# Shaping a nanobody against IraM

A phenylalanine on a loop of the anti-adapter protein IraM from Leclercia marks this binding site, where it meets several framework side chains of the starting nanobody.

Target sequence: MYWVVENRMVCPRTGTIFIHVLTVKNLRLIIWYKGDYFISTGSVLITSPFGIAVDGTLRKLHILRTFPYNATFWSSFVANSGCPGNDGTLVTRCKHHPDCVFALCPYGAIAS

Starting nanobody: DVQLVESGGGLVQAGGSLRLSCAASGFTVSDSDMYWGRQAPGKGREWVSGIFAELGNPAYAKSVKGRFTISRDNAKNTLYLQMNNLKPEDTALYYCARRTGILGFDAYWGQGTQVTVSS

This is the structural model for those sequences.
Amino acid sequence: MYWVVENRMVCPRTGTIFIHVLTVKNLRLIIWYKGDYFISTGSVLITSPFGIAVDGTLRKLHILRTFPYNATFWSSFVANSGCPGNDGTLVTRCKHHPDCVFALCPYGAIAS
Amino acid sequence: DVQLVESGGGLVQAGGSLRLSCAASGFTVSDSDMYWGRQAPGKGREWVSGIFAELGNPAYAKSVKGRFTISRDNAKNTLYLQMNNLKPEDTALYYCARRTGILGFDAYWGQGTQVTVSS
């Protein structure tokens, strides 16, 4: 099945990732997953019996849950996540690194 | 009763071409997400290509992009894989599959057709 990534965010406390994906029929989902690959906005996802291909490459993604997209959920999560990368205020250094379980920041920030 | 029957496999020299066919019955190919996959001896199944009911844009694995073309013929209810510039590493059992789940992780599989590429 063919999806395009509209947006992404992280859960810093669990080391997990949310992506907002859509089909051409405007079916909109949130995919909640754990994995090393931070999928970019605009990426093409192919869901297949072989797993998820991201831009033509199979990635090891552990899907935790999928659910219908909800803009209120997304906005509330961003506001309450404690991750400045999610709301677009992240700079080169991130003071949340000691409280974040990601070994490397998905947004590319350096620990303070 | 869903059936997928692959054909067109065989022995071919490197640089050669083959066209695989997947004759479908019990459903309409044009209304379904359809895939080609392959399995080489001693390896897991590998995604090759997909064609989608709601999109006109096929997708390809990096290793085959530019060499392989997925297509369908609605009148014959048949899926095709045109394989050009074949390499020894393309040697595998090739399967077609129909998506069966809402999210695309489940499929109905054909039995496969063998492709062997000699140097």

That residue is target F50. Numbering runs sequentially along each chain, not by an antibody scheme. Every structure and outcome here is computed, not measured. Each step makes one swap in the binder and compares it with the reference, the best design so far.

## 1. Y35->H

Q: Binder Y35, in CDR1, hydrogen-bonds to the backbone of target M1 and T47 and rests against S48 and P49. How does Y35->H stack up against the reference on predicted binding?

A: Ahead of it, so it becomes the reference. Histidine still meets target S48 and P49, but those hydrogen bonds disappear, as does one between binder G104 and target S48. These losses do not explain the gain.

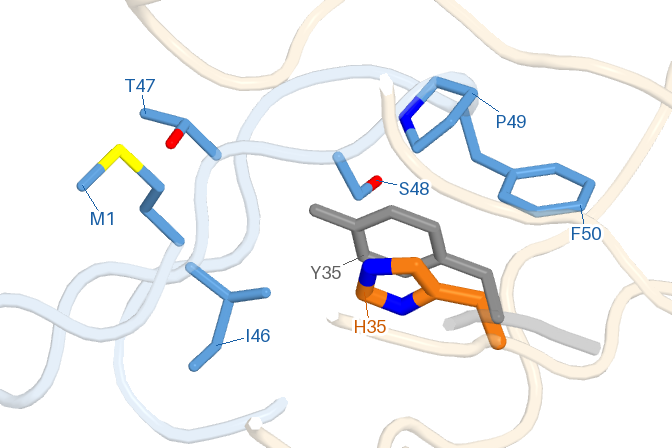
Y35->H near target M1 and I46 through F50, with the old side chain gray, the new one orange and target residues blue. These views use one predicted model apiece and draw its polar contacts as dashes; a bond that most other predictions lack is treated as absent in the text.

## 2. R99->P

Q: Binder R99, in CDR3, leans on target M1. Is R99->P predicted to bind worse?

A: No, about equally, so R99 stays. Proline touches target P49 instead, while binder H35 leaves P49 and binder L103 reaches target W3. The changes may cancel out.

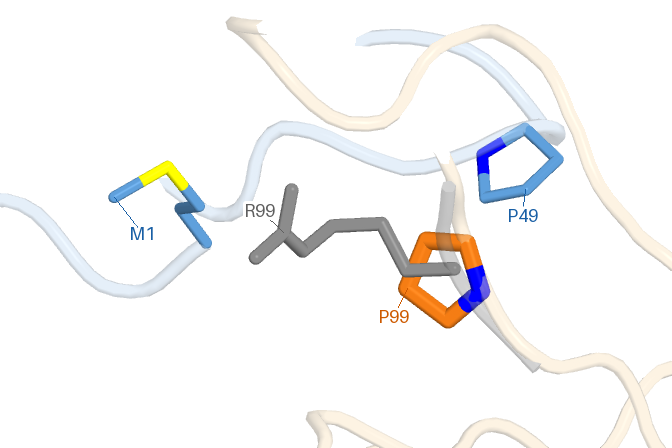
R99->P beside target M1 and P49.

## 3. F52->V

Q: Binder F52, in CDR2, nestles against target M1, Y2 and I46. Would F52->V be expected to bind better or worse?

A: Far worse than the reference, so F52 stays. The binder cannot be placed reliably. Valine is probably too short to span this hydrophobic patch.

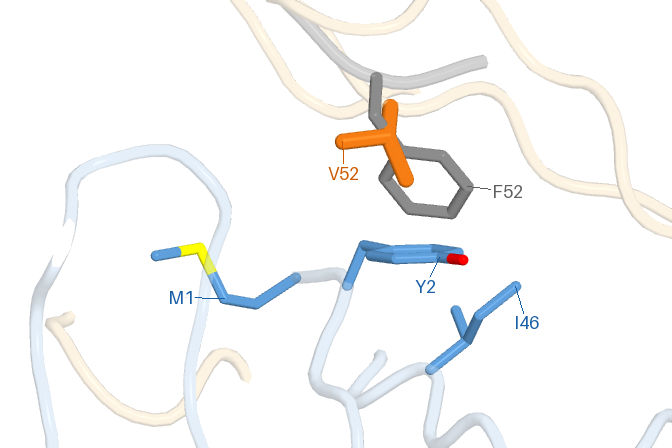
F52->V with target M1, Y2 and I46.

## 4. N57->S

Q: Binder N57, in CDR2, only grazes target Y2. Good or bad for predicted binding: N57->S?

A: Bad, and the swap is dropped. Serine grazes Y2 too, so the contacts leave the loss unexplained.

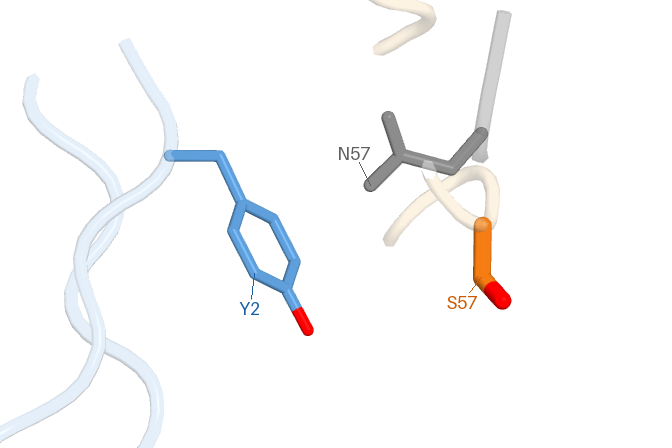
N57->S beside target Y2.

## 5. F52->Y

Q: F52->Y adds a hydroxyl to the binder ring that meets target M1, Y2 and I46. Is the prediction a stronger binder, a weaker one or no change?

A: A much weaker binder, so the reference stands. No dependable arrangement emerges. The hydroxyl may crowd the patch or be buried without a partner.

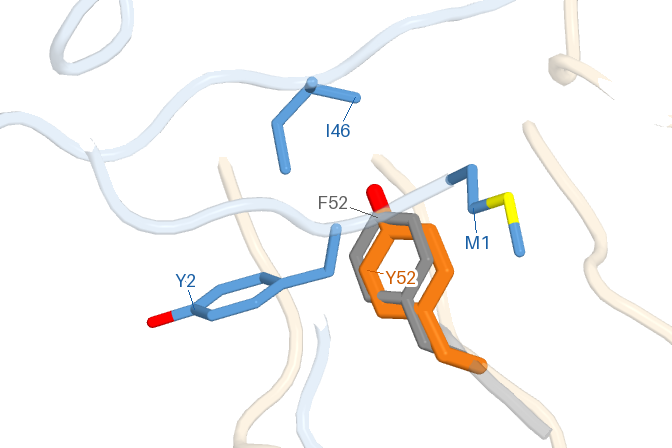
F52->Y with target M1, Y2 and I46.

## 6. E54->Q

Q: Binder E54, in CDR2, lies against target V24 and K25. How does E54->Q compare with the reference on computed binding?

A: Roughly level, so E54 stays. Glutamine keeps both contacts, suggesting that the negative charge matters little. Binder H35, E46 and W47 also reach target F50, L58 and S48, respectively, without net benefit.

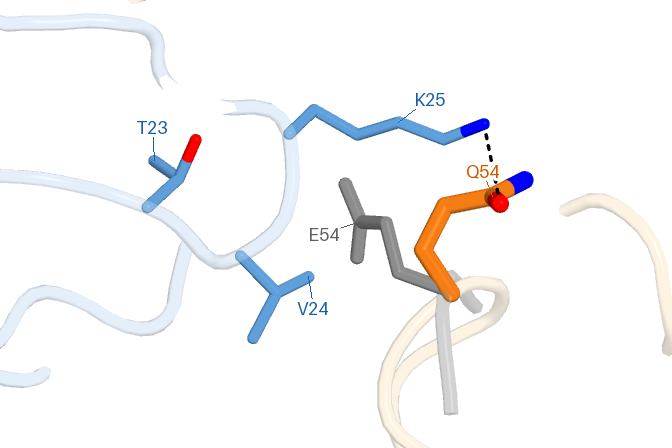
E54->Q near target T23, V24 and K25.

## 7. D33->L

Q: Binder D33, in CDR1, hydrogen-bonds to the backbone of target M1. Is D33->L expected to bind worse?

A: Yes, far worse, and D33 stays. The modelled placement is too uncertain to read contacts from. Leucine's side chain cannot hydrogen-bond, which probably deprives the target backbone of a polar partner.

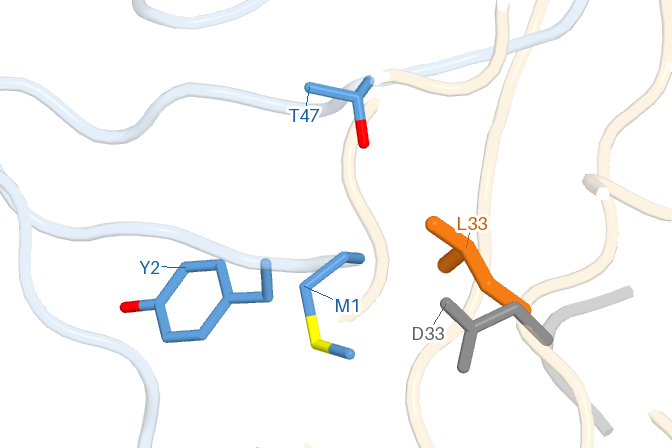
D33->L near target M1, Y2 and T47.

## 8. R99->L

Q: R99->L replaces the binder arginine touching target M1 with a branched hydrophobic residue. Would predicted binding be better or worse?

A: Worse than the reference, which is kept. Leucine contacts target P49, as proline does without penalty, so its bulk or shape may fit poorly here.

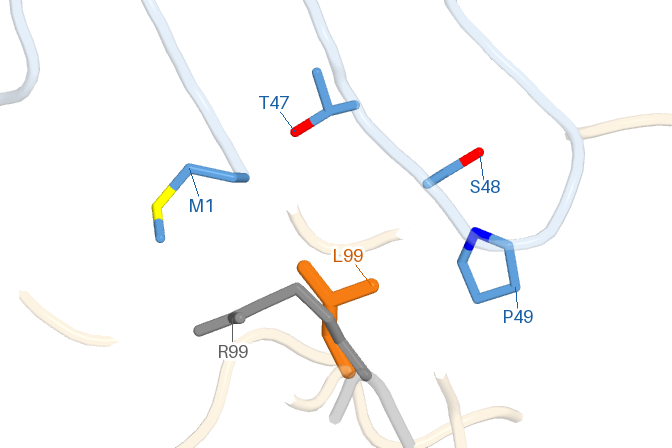
R99->L with target M1, T47, S48 and P49.

## 9. L103->F

Q: Binder L103, in CDR3, hydrogen-bonds through its backbone to target T47. Is L103->F good or bad for modelled binding?

A: Neither, so L103 stays. Phenylalanine keeps the bond and adds packing against target I31, T47 and T66. The backbone may matter more here than extra side-chain surface.

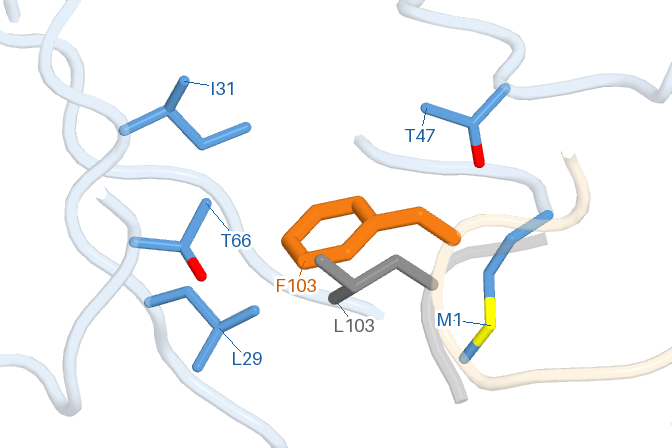
L103->F among target M1, L29, I31, T47 and T66.

## 10. F52->L

Q: F52->L puts an aliphatic side chain where the binder's ring meets target M1, Y2 and I46. Which prediction fits: stronger, weaker or unchanged?

A: Much weaker, and the swap is discarded. The complex has no trustworthy geometry. Hydrophobicity alone seems insufficient, and the patch probably needs a flat ring.

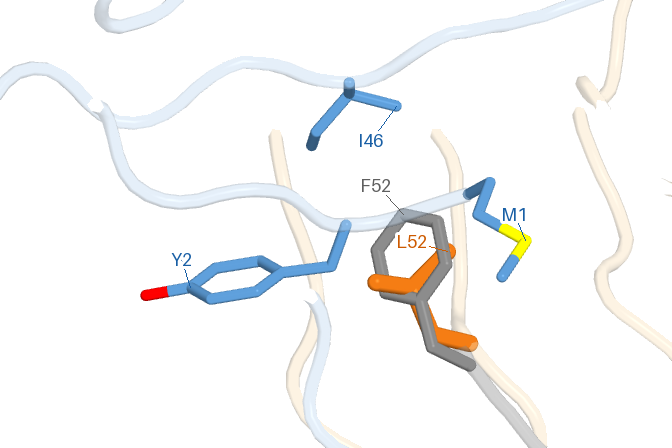
F52->L with target M1, Y2 and I46.

## 11. P58->T

Q: Binder P58, in CDR2, makes no consistent target contact. Where does P58->T stand against the reference on predicted binding?

A: Ahead, and it is carried forward. Threonine has no steady contact either, but binder H35, E46 and W47 gain target F50, L58 and S48, respectively. The same additions bring no benefit in step 6, so they hardly explain this gain. Removing proline may let the backbone settle more favorably.

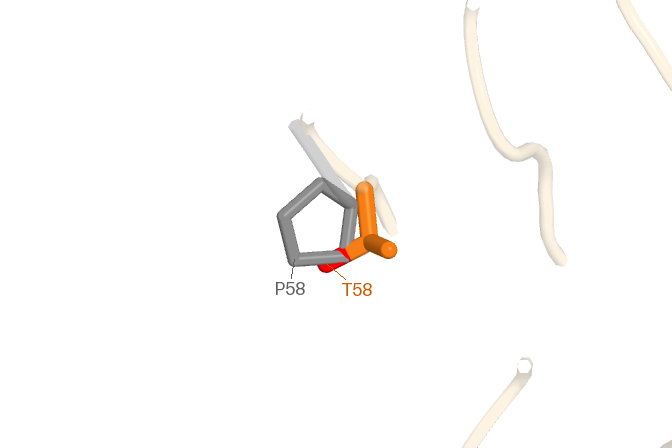
P58->T, with no target residue near enough to draw.

## 12. R99->A

Q: Binder R99 still touches target M1. Is R99->A, which trims it to a methyl group, predicted to bind worse?

A: No, better, and the reference takes it on. Alanine meets target P49. Binder W47 trades target S48 for G56 and L58, and binder N57 settles against target Y2, while binder H35 and E46 lose target P49 and L58, respectively. Proline and leucine also reach P49, so alanine's small size is the likelier advantage, although those swaps were made without T58.

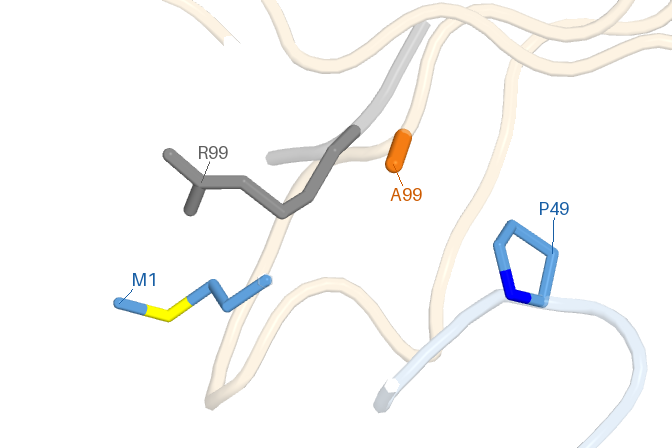
R99->A beside target M1 and P49.

## 13. E54->R

Q: Binder E54 now contacts target K25 and forms a salt bridge with it. Would E54->R be expected to bind better or worse?

A: Neither; about the same, so E54 stays. Arginine still lies against K25 despite their like charges. As with glutamine, this suggests the salt bridge contributes little.

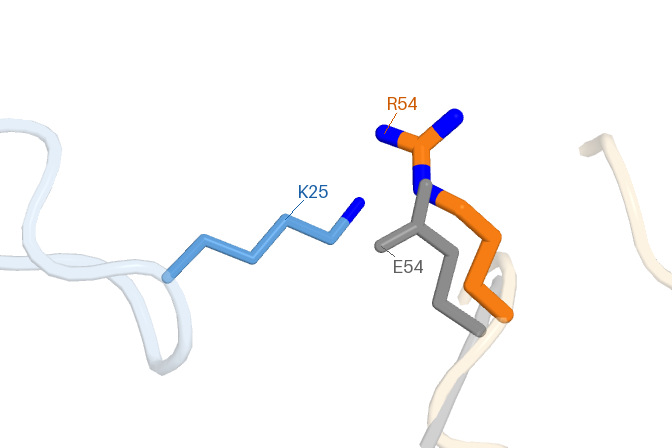
E54->R beside target K25.

## 14. T58->M

Q: Binder T58 just brushes target Y2. Good or bad for computed binding: T58->M?

A: Neither, and T58 stays. Methionine also only skims Y2, so its added length apparently finds little to grip.

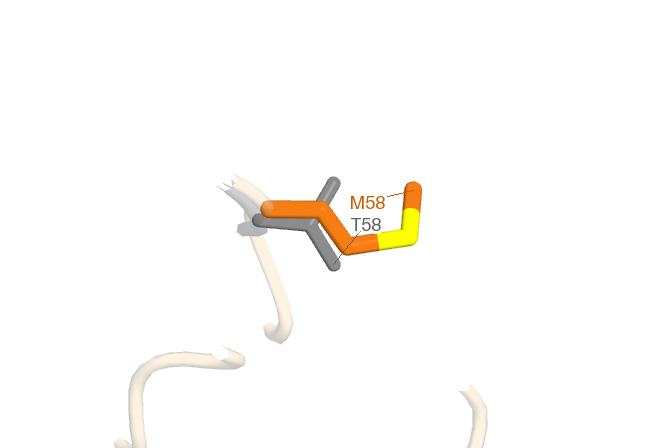
Close-up of T58->M in the binder.

## 15. T58->Y

Q: T58->Y puts a ring where the binder's threonine lightly touches target Y2. Is predicted binding stronger, weaker or unchanged?

A: Essentially unchanged, so the reference holds. Tyrosine makes only glancing contact, and binder N57 loses its packing against target Y2. Side-chain size seems unimportant here.

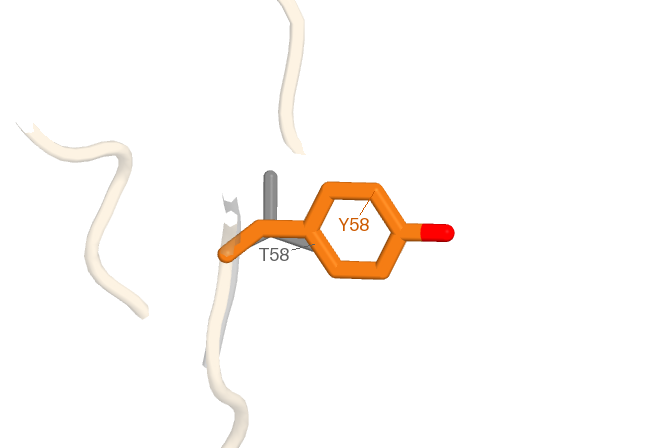
Close-up of T58->Y in the binder.

## 16. F52->R

Q: Binder F52 covers target M1, Y2 and I46. How does F52->R measure up to the reference on predicted binding?

A: Far behind it, so F52 stays. Arginine touches target Y2 and V24 but leaves M1 and I46. Binder E54, N57 and A59 also lose their packing against target K25, Y2 and I46, respectively. A flexible, charged side chain probably suits this patch poorly and unsettles CDR2.

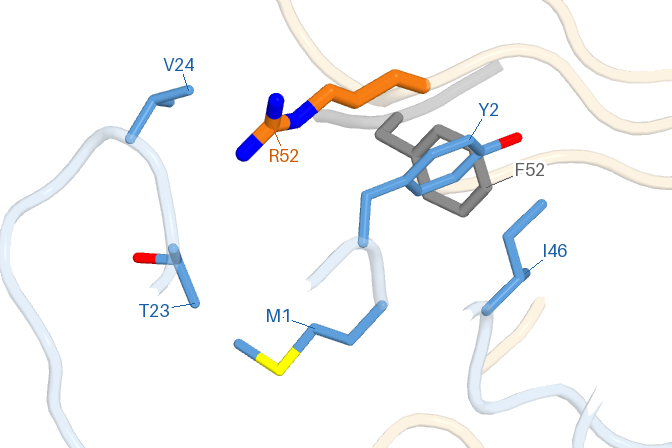
F52->R among target M1, Y2, T23, V24 and I46.

## The resulting design

The best design is the reference from step 12, carrying Y35->H, P58->T and R99->A. It is predicted to bind far better than the start, and its interface is modelled with confidence.

Final nanobody: DVQLVESGGGLVQAGGSLRLSCAASGFTVSDSDMHWGRQAPGKGREWVSGIFAELGNTAYAKSVKGRFTISRDNAKNTLYLQMNNLKPEDTALYYCARATGILGFDAYWGQGTQVTVSS

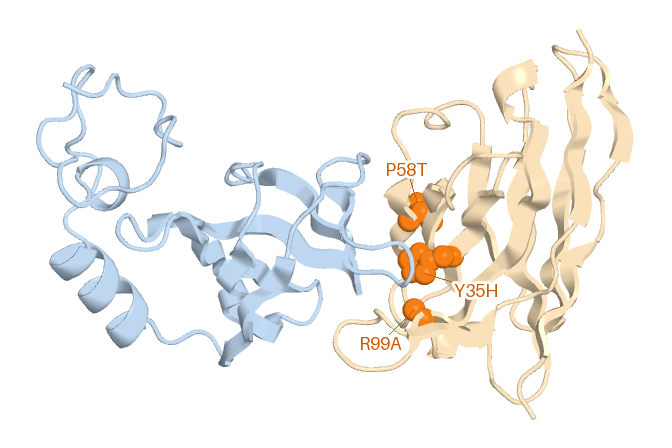
The final complex, with the target pale blue, the binder pale orange and side chains that differ from the start as orange spheres.

## What this target wants

The predictions favor phenylalanine at binder position 52, against target M1, Y2 and I46, and aspartate at 33, bonded to the M1 backbone. They prefer histidine to tyrosine at binder position 35, beside target S48 and F50, a small alanine at 99, beside target P49, and asparagine to serine at 57, beside target Y2.

The modelled interface also includes binder R45, W47, Y95 and W109 around target F50, and binder F105 against target T47, I52 and I63. No swap tests these mostly aromatic contacts.

Binder position 54 tolerates either charge, 103 accepts leucine or phenylalanine, and 58 does about equally well with threonine, methionine or tyrosine. The predictions argue against proline at 58, leucine at 33 or 99, and every tested replacement of F52, even one as similar as tyrosine.